Substitutions in a minibinder against RimM

The target was ribosome maturation factor RimM from Nitrosospira multiformis.

Target sequence: MVIMGRVAGPYAVAGWIKVFPYTEYVDGLLDYPDWWLGSEGGKWHKFKVIEGEVHGSVLLASLEQCADRDAAARLKGLKIAIPRRLLPALPESGEEGYYWSDLIGLAVINLQGEVLGKVAGLLETGANDVLQVQNPEETERLIPFIDQVIIKVDLAAGRITVDWGLDY

Starting minibinder sequence: SNPYLDMLEEKLRERGLLDEFYNEPDKIDPEKVAEVFKEFMEENGLTIEDMKDIIKDIEAKSREQQIHLNIFLAKVFRIIRKNQ

Folding the sequences together gives this model.
């Protein structure tokens, strides 16, 4: 499963939902007729997308299994995922980028072999994304996802090698 | 250059934040800048997507502090998104 958005909450009265897409284009999720909704580490439930429209920077959607505002409100906070088999393959070289879900959980190790933590998420800035890196004893490290910092992303090994010090 | 960039910089200057924003961003409370960005967005009818275009220009301009500013702006946008 590749996480590609989240439910922000209900919209209006007919069971429509607001969606924050994680796709490059706001309407990219509308290319998929089925969405899988779930929570972290939980089960995914398939929802059929009946309609969707762009409203500013958010996506409005109507789901077949979500007929009223109360049903929509219960979906608030759930992640929206698409099975990887339905997505375009990305080159392992990273030339076309990476899916966020592929980066989550990767171990982050610096050039000195020191473990900085694991990827907990990404933060968008407009120019370059920033890795949110956490370990059990620290709150977080924020590491820019740029070529001069990111030495290697090894999805098969489950690791990212960075030029980044412990004292940043 | 983006005319919104000039307007945003003037708003930061009025709040006494502009010099630190470009020169010592790790010294500023990101909540203060997030408040400025939210007000700017409301006043001009800008979306978060519109702000990303302005941020591209900011990061291109900030040669010596680019990494620190990138991290700082990530914190600012995290606050803005959280408080929608």
């Amino acid at each position: 499963m590749v996480i590609m958005g989240r439910v922000a909450g209900p919209y209006a009265v007919a069971g429509w939902i607001k969606v924050f897409p994680y796709t490059e284009y706001v309407d990219g999720l509308l290319d998929y007729p089925d969405w899988w909704l779930g929570s972290e580490g939980g089960k995914w439930h398939k929802f059929k997308v009946i309609e969707g429209e762009v409203h500013g920077s958010v996506l409005l959607a109507s789901l077949e299994q979500c007929a009223d505002r109360d049903a929509a409100a219960r979906l608030k906070g759930l992640k929206i995922a698409i099975p990887r088999r339905l997505l375009p393959a990305l080159p392992e070289s990273g030339e076309e980028g990476y899916y966020w879900s592929d980066l989550i959980g990767l171990a982050v190790i610096n050039l000195q072999g020191e473990v900085l933590g694991k990827v907990a998420g990404l933060l968008e800035t407009g120019a370059n994304d920033v890795l949110q890196v956490q370990n059990p004893e620290e709150t977080e490290r924020l590491i820019p996802f740029i070529d001069q910092v990111i030495i290697k992303v090894d999805l098969a090994a489950g690791r990212i090698t960075v030029d980044w010090g412990l004292d940043y | 250059s983006n005319p919104y960039l000039d307007m945003l910089e003037e708003k930061l200057r009025e709040r006494g934040l502009l010099d630190e924003f470009y020169n010592e961003p790790d010294k500023i409370d990101p909540e203060k800048v997030a408040e400025v960005f939210k007000e700017f967005m409301e006043e001009n009818g800008l979306t978060i997507e519109d702000m990303k275009d302005i941020i591209k220009d900011i990061e291109a301009k900030s040669r010596e502090q680019q990494i620190h500013l990138n991290i700082f702006l990530a914190k600012v946008f995290r606050i803005i998104r959280k408080n929608q």

All structures and binding effects described here were predicted by computation rather than measured.

The first mutant changed binder Ala74 to Ile, and predicted affinity fell sharply. In the parent, meaning the best design so far, this helix 5 alanine rested against target Leu123 and Val130. The mutant could not be placed reliably on RimM, suggesting too little room for a branched side chain.

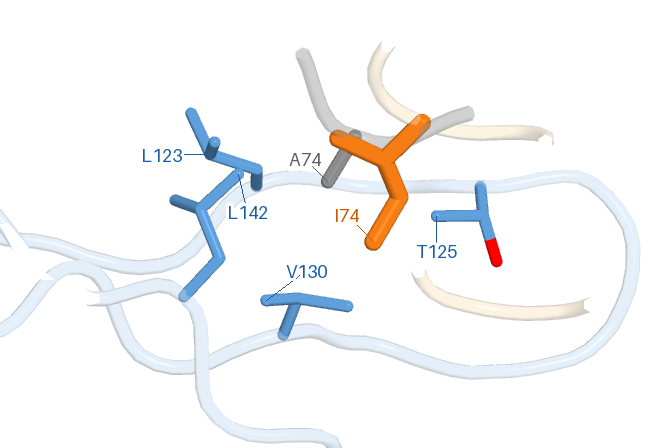
Ala74 to Ile beside target Leu123 and Val130, with the old side chain gray, the new one orange and target residues blue. In every panel, a dashed line is a polar contact in that particular model; the discussion ignores those that don't recur across predictions.

Changing binder Glu59 to Asp lowered predicted affinity. The loop glutamate had touched target Ala127, whereas aspartate, perhaps too short, found no lasting partner. Binder Arg63 gained contact with target Gln148, but binder Arg81 lost its hydrogen bond to the backbone of target Glu124.

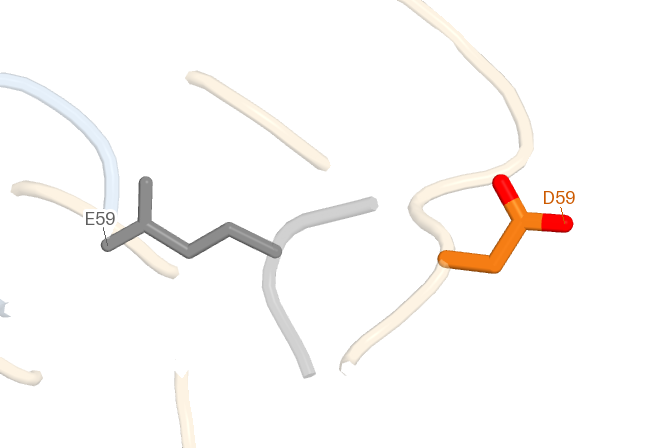
Glu59 to Asp, with no target residue near enough to show.

Two binder loop substitutions, Thr47 to Tyr and Glu59 to Met, left predicted affinity about level, and the parent was retained. Threonine had only grazed target Ser57, and tyrosine made no stable contact. Methionine preserved the packing on target Ala127, hinting that reach mattered more than charge there.

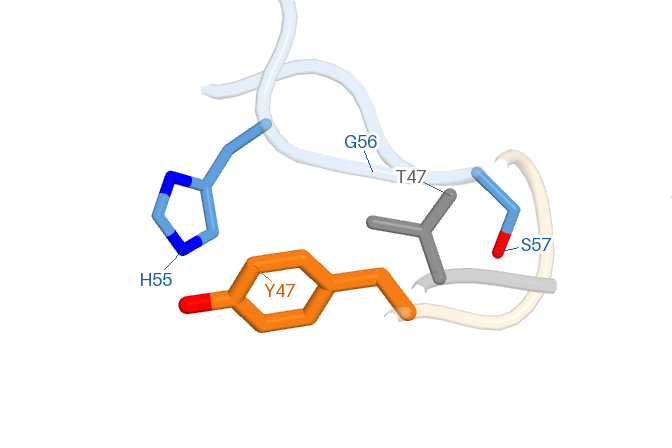
Thr47 to Tyr near target His55, Gly56 and Ser57.

With binder Lys52 to Asn and Phe77 to His, predicted affinity dropped steeply, and no dependable binding mode emerged. Lys52, in helix 4, had formed a salt bridge with target Glu124 and lain against Gly126, while Phe77, in helix 5, had brushed target Glu124 and Thr125. Losing the charge pair was a plausible cause, though neither substitution was tested alone.

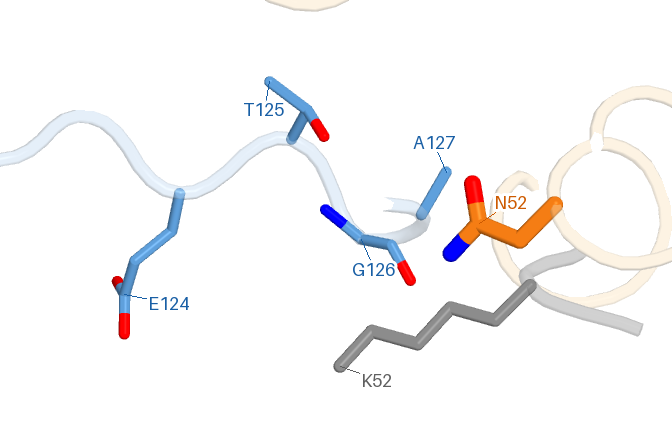
Lys52 to Asn with target Glu124 through Ala127.

Pairing binder Phe77 to Tyr with Arg78 to Gln brought a large fall in predicted affinity and an uncertain complex. Arg78 had contacted target Leu123 and made a salt bridge with Glu140, which neutral glutamine could not reproduce. Tyrosine's added hydroxyl may also have contributed.

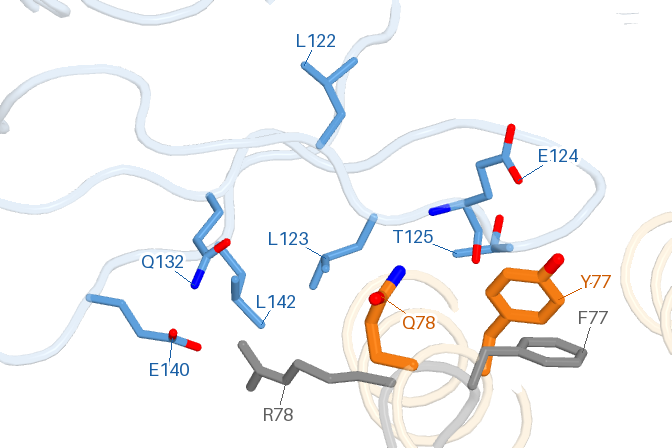
Phe77 to Tyr and Arg78 to Gln near target Leu123, Thr125 and Glu140.

Binder Ile71 to Met and Arg81 to Val together cut predicted affinity heavily, leaving no trustworthy pose. Ile71, in helix 5, had sat on a hydrophobic patch of target Leu142, Pro144 and Trp164, which flexible methionine may have fitted less well. Valine could replace neither the salt bridge nor the hydrogen bond from Arg81 to target Glu124.

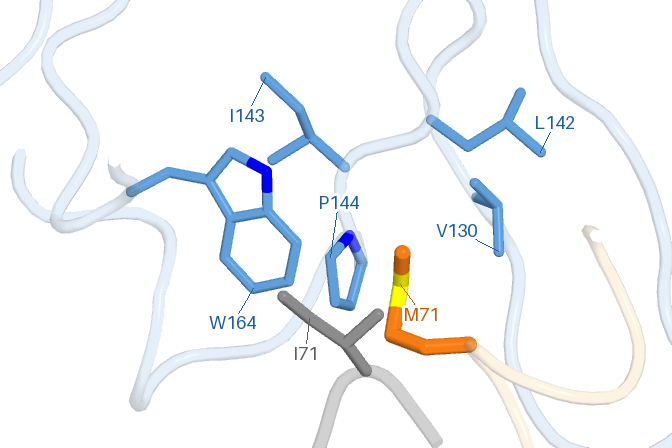
Ile71 to Met among target Leu142, Pro144 and Trp164.

Next came binder Asn70 to Leu with Ala74 to His, and predicted affinity fell far below the parent's. Asn70 had hydrogen bonded to target Thr125 and the backbone of Asn128, which a leucine side chain cannot do. Histidine probably crowded target Leu123 and Val130, although the mutant's placement was too uncertain to tell.

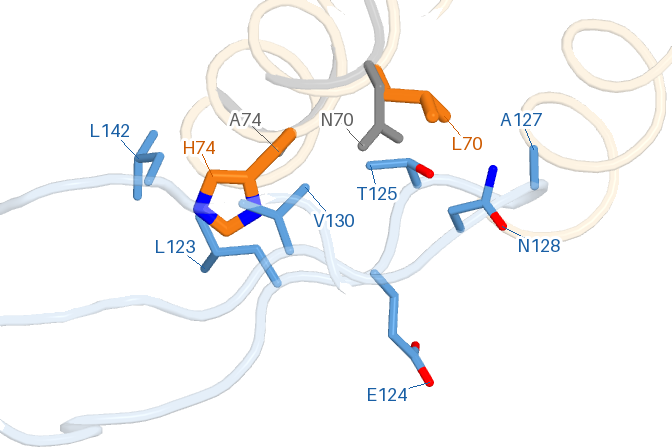
Asn70 to Leu and Ala74 to His near target Leu123, Thr125, Asn128 and Val130.

Combining binder Asn70 to Asp with Ile71 to Tyr also lowered predicted affinity greatly, and the binder had no clear position. Aspartate lacks asparagine's hydrogen bond donor, and tyrosine may have been too bulky for the patch around target Pro144.

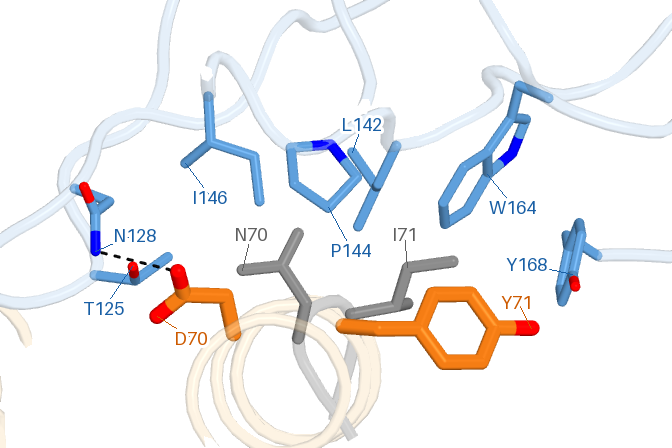
Asn70 to Asp and Ile71 to Tyr near target Asn128, Pro144 and Trp164.

With binder Ile55 to Met and Arg63 to Ile, predicted affinity rose, and this mutant became the parent. Position 55, in helix 4, still only skimmed the target, but Ile63, in helix 5, packed against target Gln148, where arginine had made no steady contact. Binder Lys52 added packing on target Glu124 and Thr125. These gains apparently outweighed binder Glu59 losing target Ala127, binder Arg81 losing its bonds to target Glu124, and binder Glu49 bringing a like charge near that glutamate.

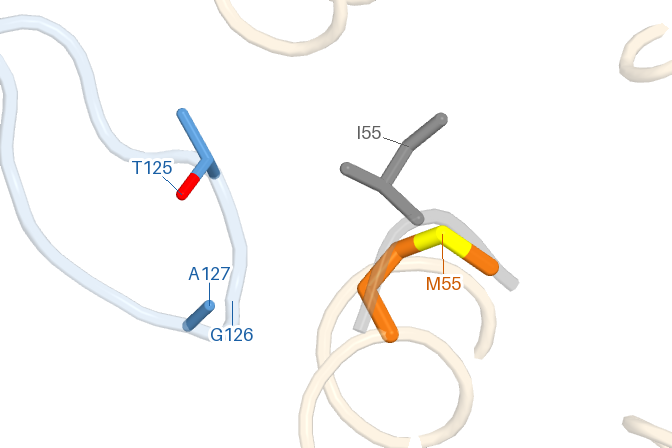
Ile55 to Met beside target Thr125, Gly126 and Ala127.

On the new parent, binder Gln66 to Glu and Phe72 to Leu sent predicted affinity down sharply, with no credible complex. Gln66 had hydrogen bonded to target Asn128, and an acid may have suited that site poorly. Phe72 had no consistent target contact but might have supported the binder's fold.

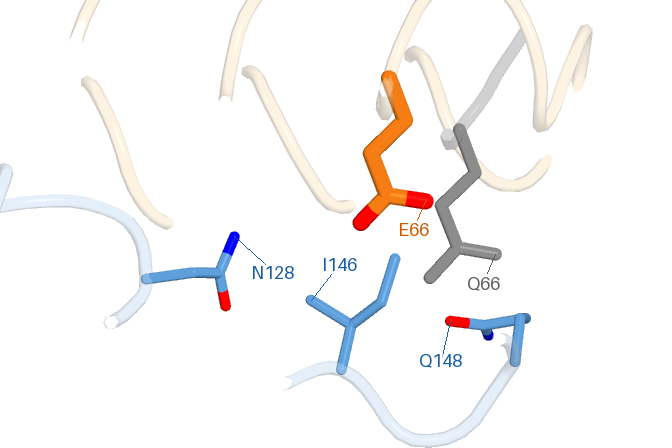
Gln66 to Glu near target Asn128, Ile146 and Gln148.

Binder Lys56 to Asp plus Phe77 to Leu produced a steep fall in predicted affinity. In the parent these residues had rested on target Gly126 and Thr125, respectively. The mutant's pose was unresolved, but smaller side chains may have covered that loop less well.

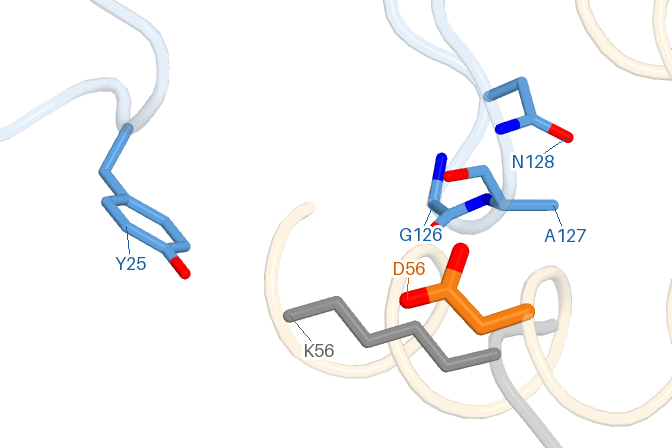
Lys56 to Asp near target Gly126, Ala127 and Asn128.

When binder Ile71 to Phe accompanied Phe77 to His, predicted affinity again fell a long way, without a reliable pose. The original residues had met the target's hydrophobic patch and Thr125, respectively. Methionine, tyrosine and phenylalanine had all fared badly at position 71, suggesting that isoleucine's shape mattered, though each came with another substitution.

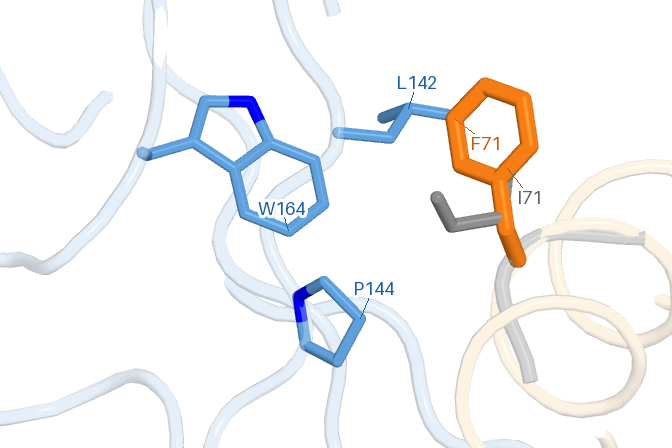
Ile71 to Phe among target Leu142, Pro144 and Trp164.

The mutant carrying binder Ile63 to Gln and Gln66 to Val had lower predicted affinity. Gln63 still reached target Gln148, but Val66 only brushed target Asn128 and Ile146. The lost hydrogen bond to Asn128 was a likely contributor.

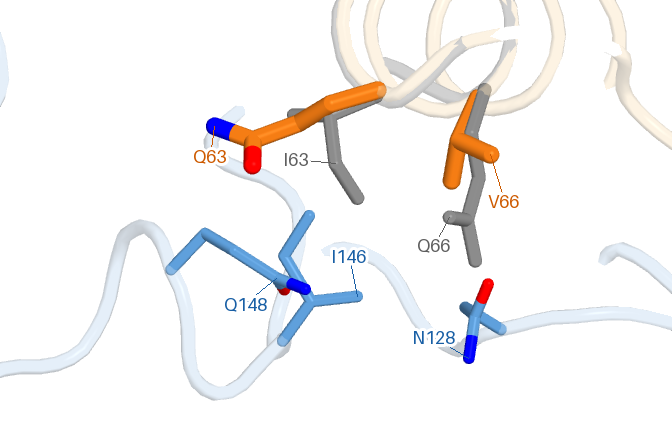
Ile63 to Gln and Gln66 to Val with target Asn128, Ile146 and Gln148.

Binder Ile80 to Leu raised predicted affinity and was carried forward. Neither side chain at this helix 5 position engaged the target steadily, so the contacts did not explain the gain.

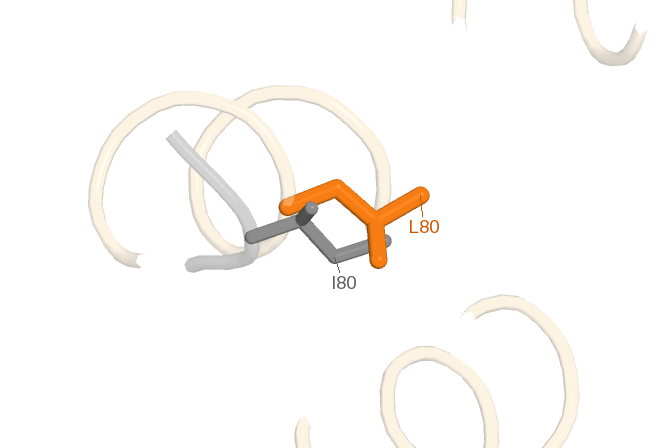
Ile80 to Leu, with no target residue close enough to draw.

After binder Ala60 to Phe and Asn70 to Ser, predicted affinity rose, giving a new parent. Phe60, in a loop, reached target Ala127, which alanine had not. Ser70 hydrogen bonded to target Asn128 and stayed against Pro144, while giving up asparagine's contacts with Thr125 and Val130. Binder Met55 also settled onto target Gly126, and binder Glu49 no longer lay near target Glu124. Better loop coverage and less repulsion may have helped, but neither substitution could be credited alone.

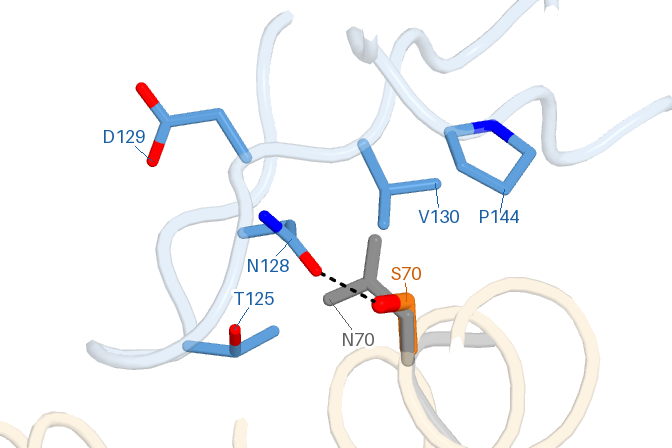
Asn70 to Ser near target Thr125, Asn128 and Pro144.

Introducing binder Ile63 to Arg and Ala74 to Ser reduced predicted affinity. Arg63 still met target Gln148, and Ser74 still met target Leu123 and Val130, so the contacts offered no clear reason. A hydroxyl may have been unfavorable in that tight, nonpolar spot.

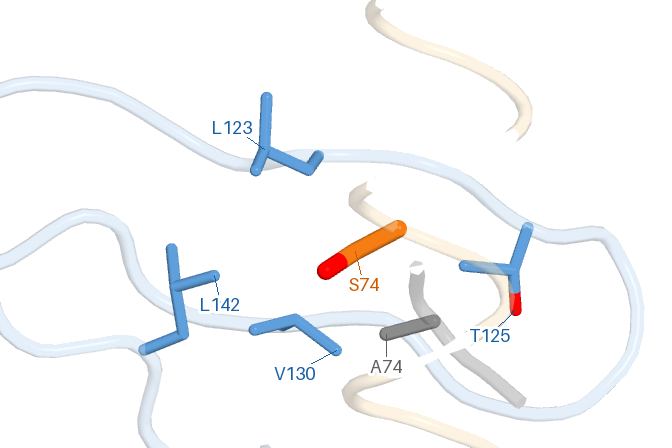
Ala74 to Ser beside target Leu123 and Val130.

With binder Phe60 to Met and Ile67 to Gln, predicted affinity fell sharply. Met60 kept the contact with target Ala127. Ile67, in helix 5, had packed against target Pro144, Val149 and Trp164, whereas glutamine retained only Val149, suggesting that a polar amide suited this patch poorly. Binder Met55, Ser70 and Arg81 also lost contacts, while Lys56 and Glu59 gained some.

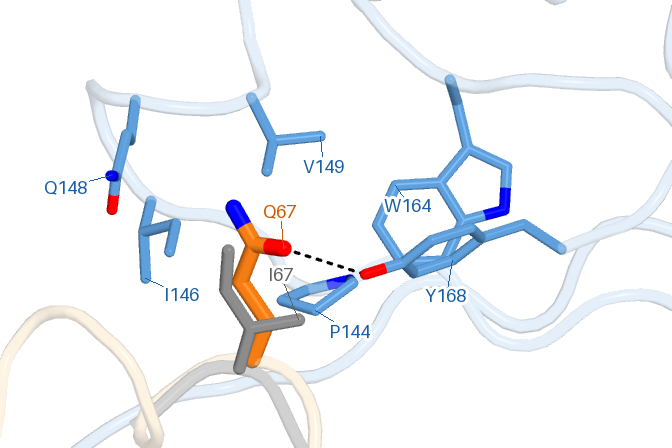
Ile67 to Gln near target Pro144, Val149 and Trp164.

Binder Lys52 to Thr with Phe77 to Arg caused a large drop in predicted affinity. Thr52 touched target Glu124 without the salt bridge and no longer reached Thr125 or Gly126. Arg77 left target Thr125 to hydrogen bond with the Glu124 backbone. New salt bridges from binder Asp50 and Asp53 to target Lys76 and Arg6, respectively, apparently did not compensate.

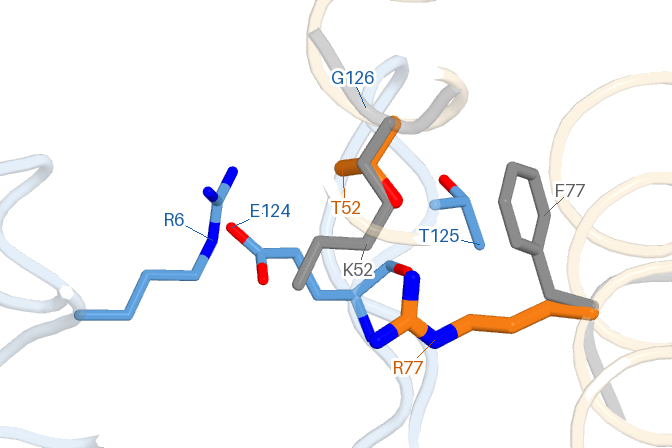
Lys52 to Thr and Phe77 to Arg with target Arg6, Glu124, Thr125 and Gly126.

The best design combined Ile55 to Met, Ala60 to Phe, Arg63 to Ile, Asn70 to Ser and Ile80 to Leu. Its predicted affinity was far above the starting design's, and its interface was modelled with confidence.

Final sequence: SNPYLDMLEEKLRERGLLDEFYNEPDKIDPEKVAEVFKEFMEENGLTIEDMKDIMKDIEFKSIEQQIHLSIFLAKVFRILRKNQ

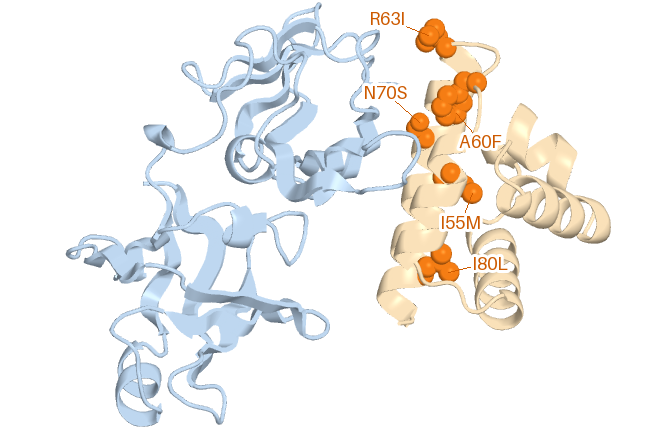
The final complex, with the target pale blue, the binder pale orange and the substituted side chains as orange spheres.

The predictions favored a binder whose helix 5 laid Ile67 and Ile71 on the target's hydrophobic patch of Leu142, Pro144, Val149 and Trp164, with a small, nonpolar Ala74 facing target Leu123 and Val130. Around this center they favored neutral hydrogen bonding side chains at binder positions 66 and 70 for target Asn128, and positive ones at 52 and 78 for target Glu124 and Glu140, with binder Arg81 bonding to the Glu124 backbone. Hydrophobic binder residues at 55, 60 and 77 covered the target loop from Thr125 to Ala127, and binder Ile63 met target Gln148.

The changes to avoid were enlarging binder position 74, shortening 59, making 67 polar, replacing Ile71, Gln66 or Phe77, and removing the interface's positive charges. Most of these lessons came from paired substitutions, so they described the interface as a whole more surely than any single position.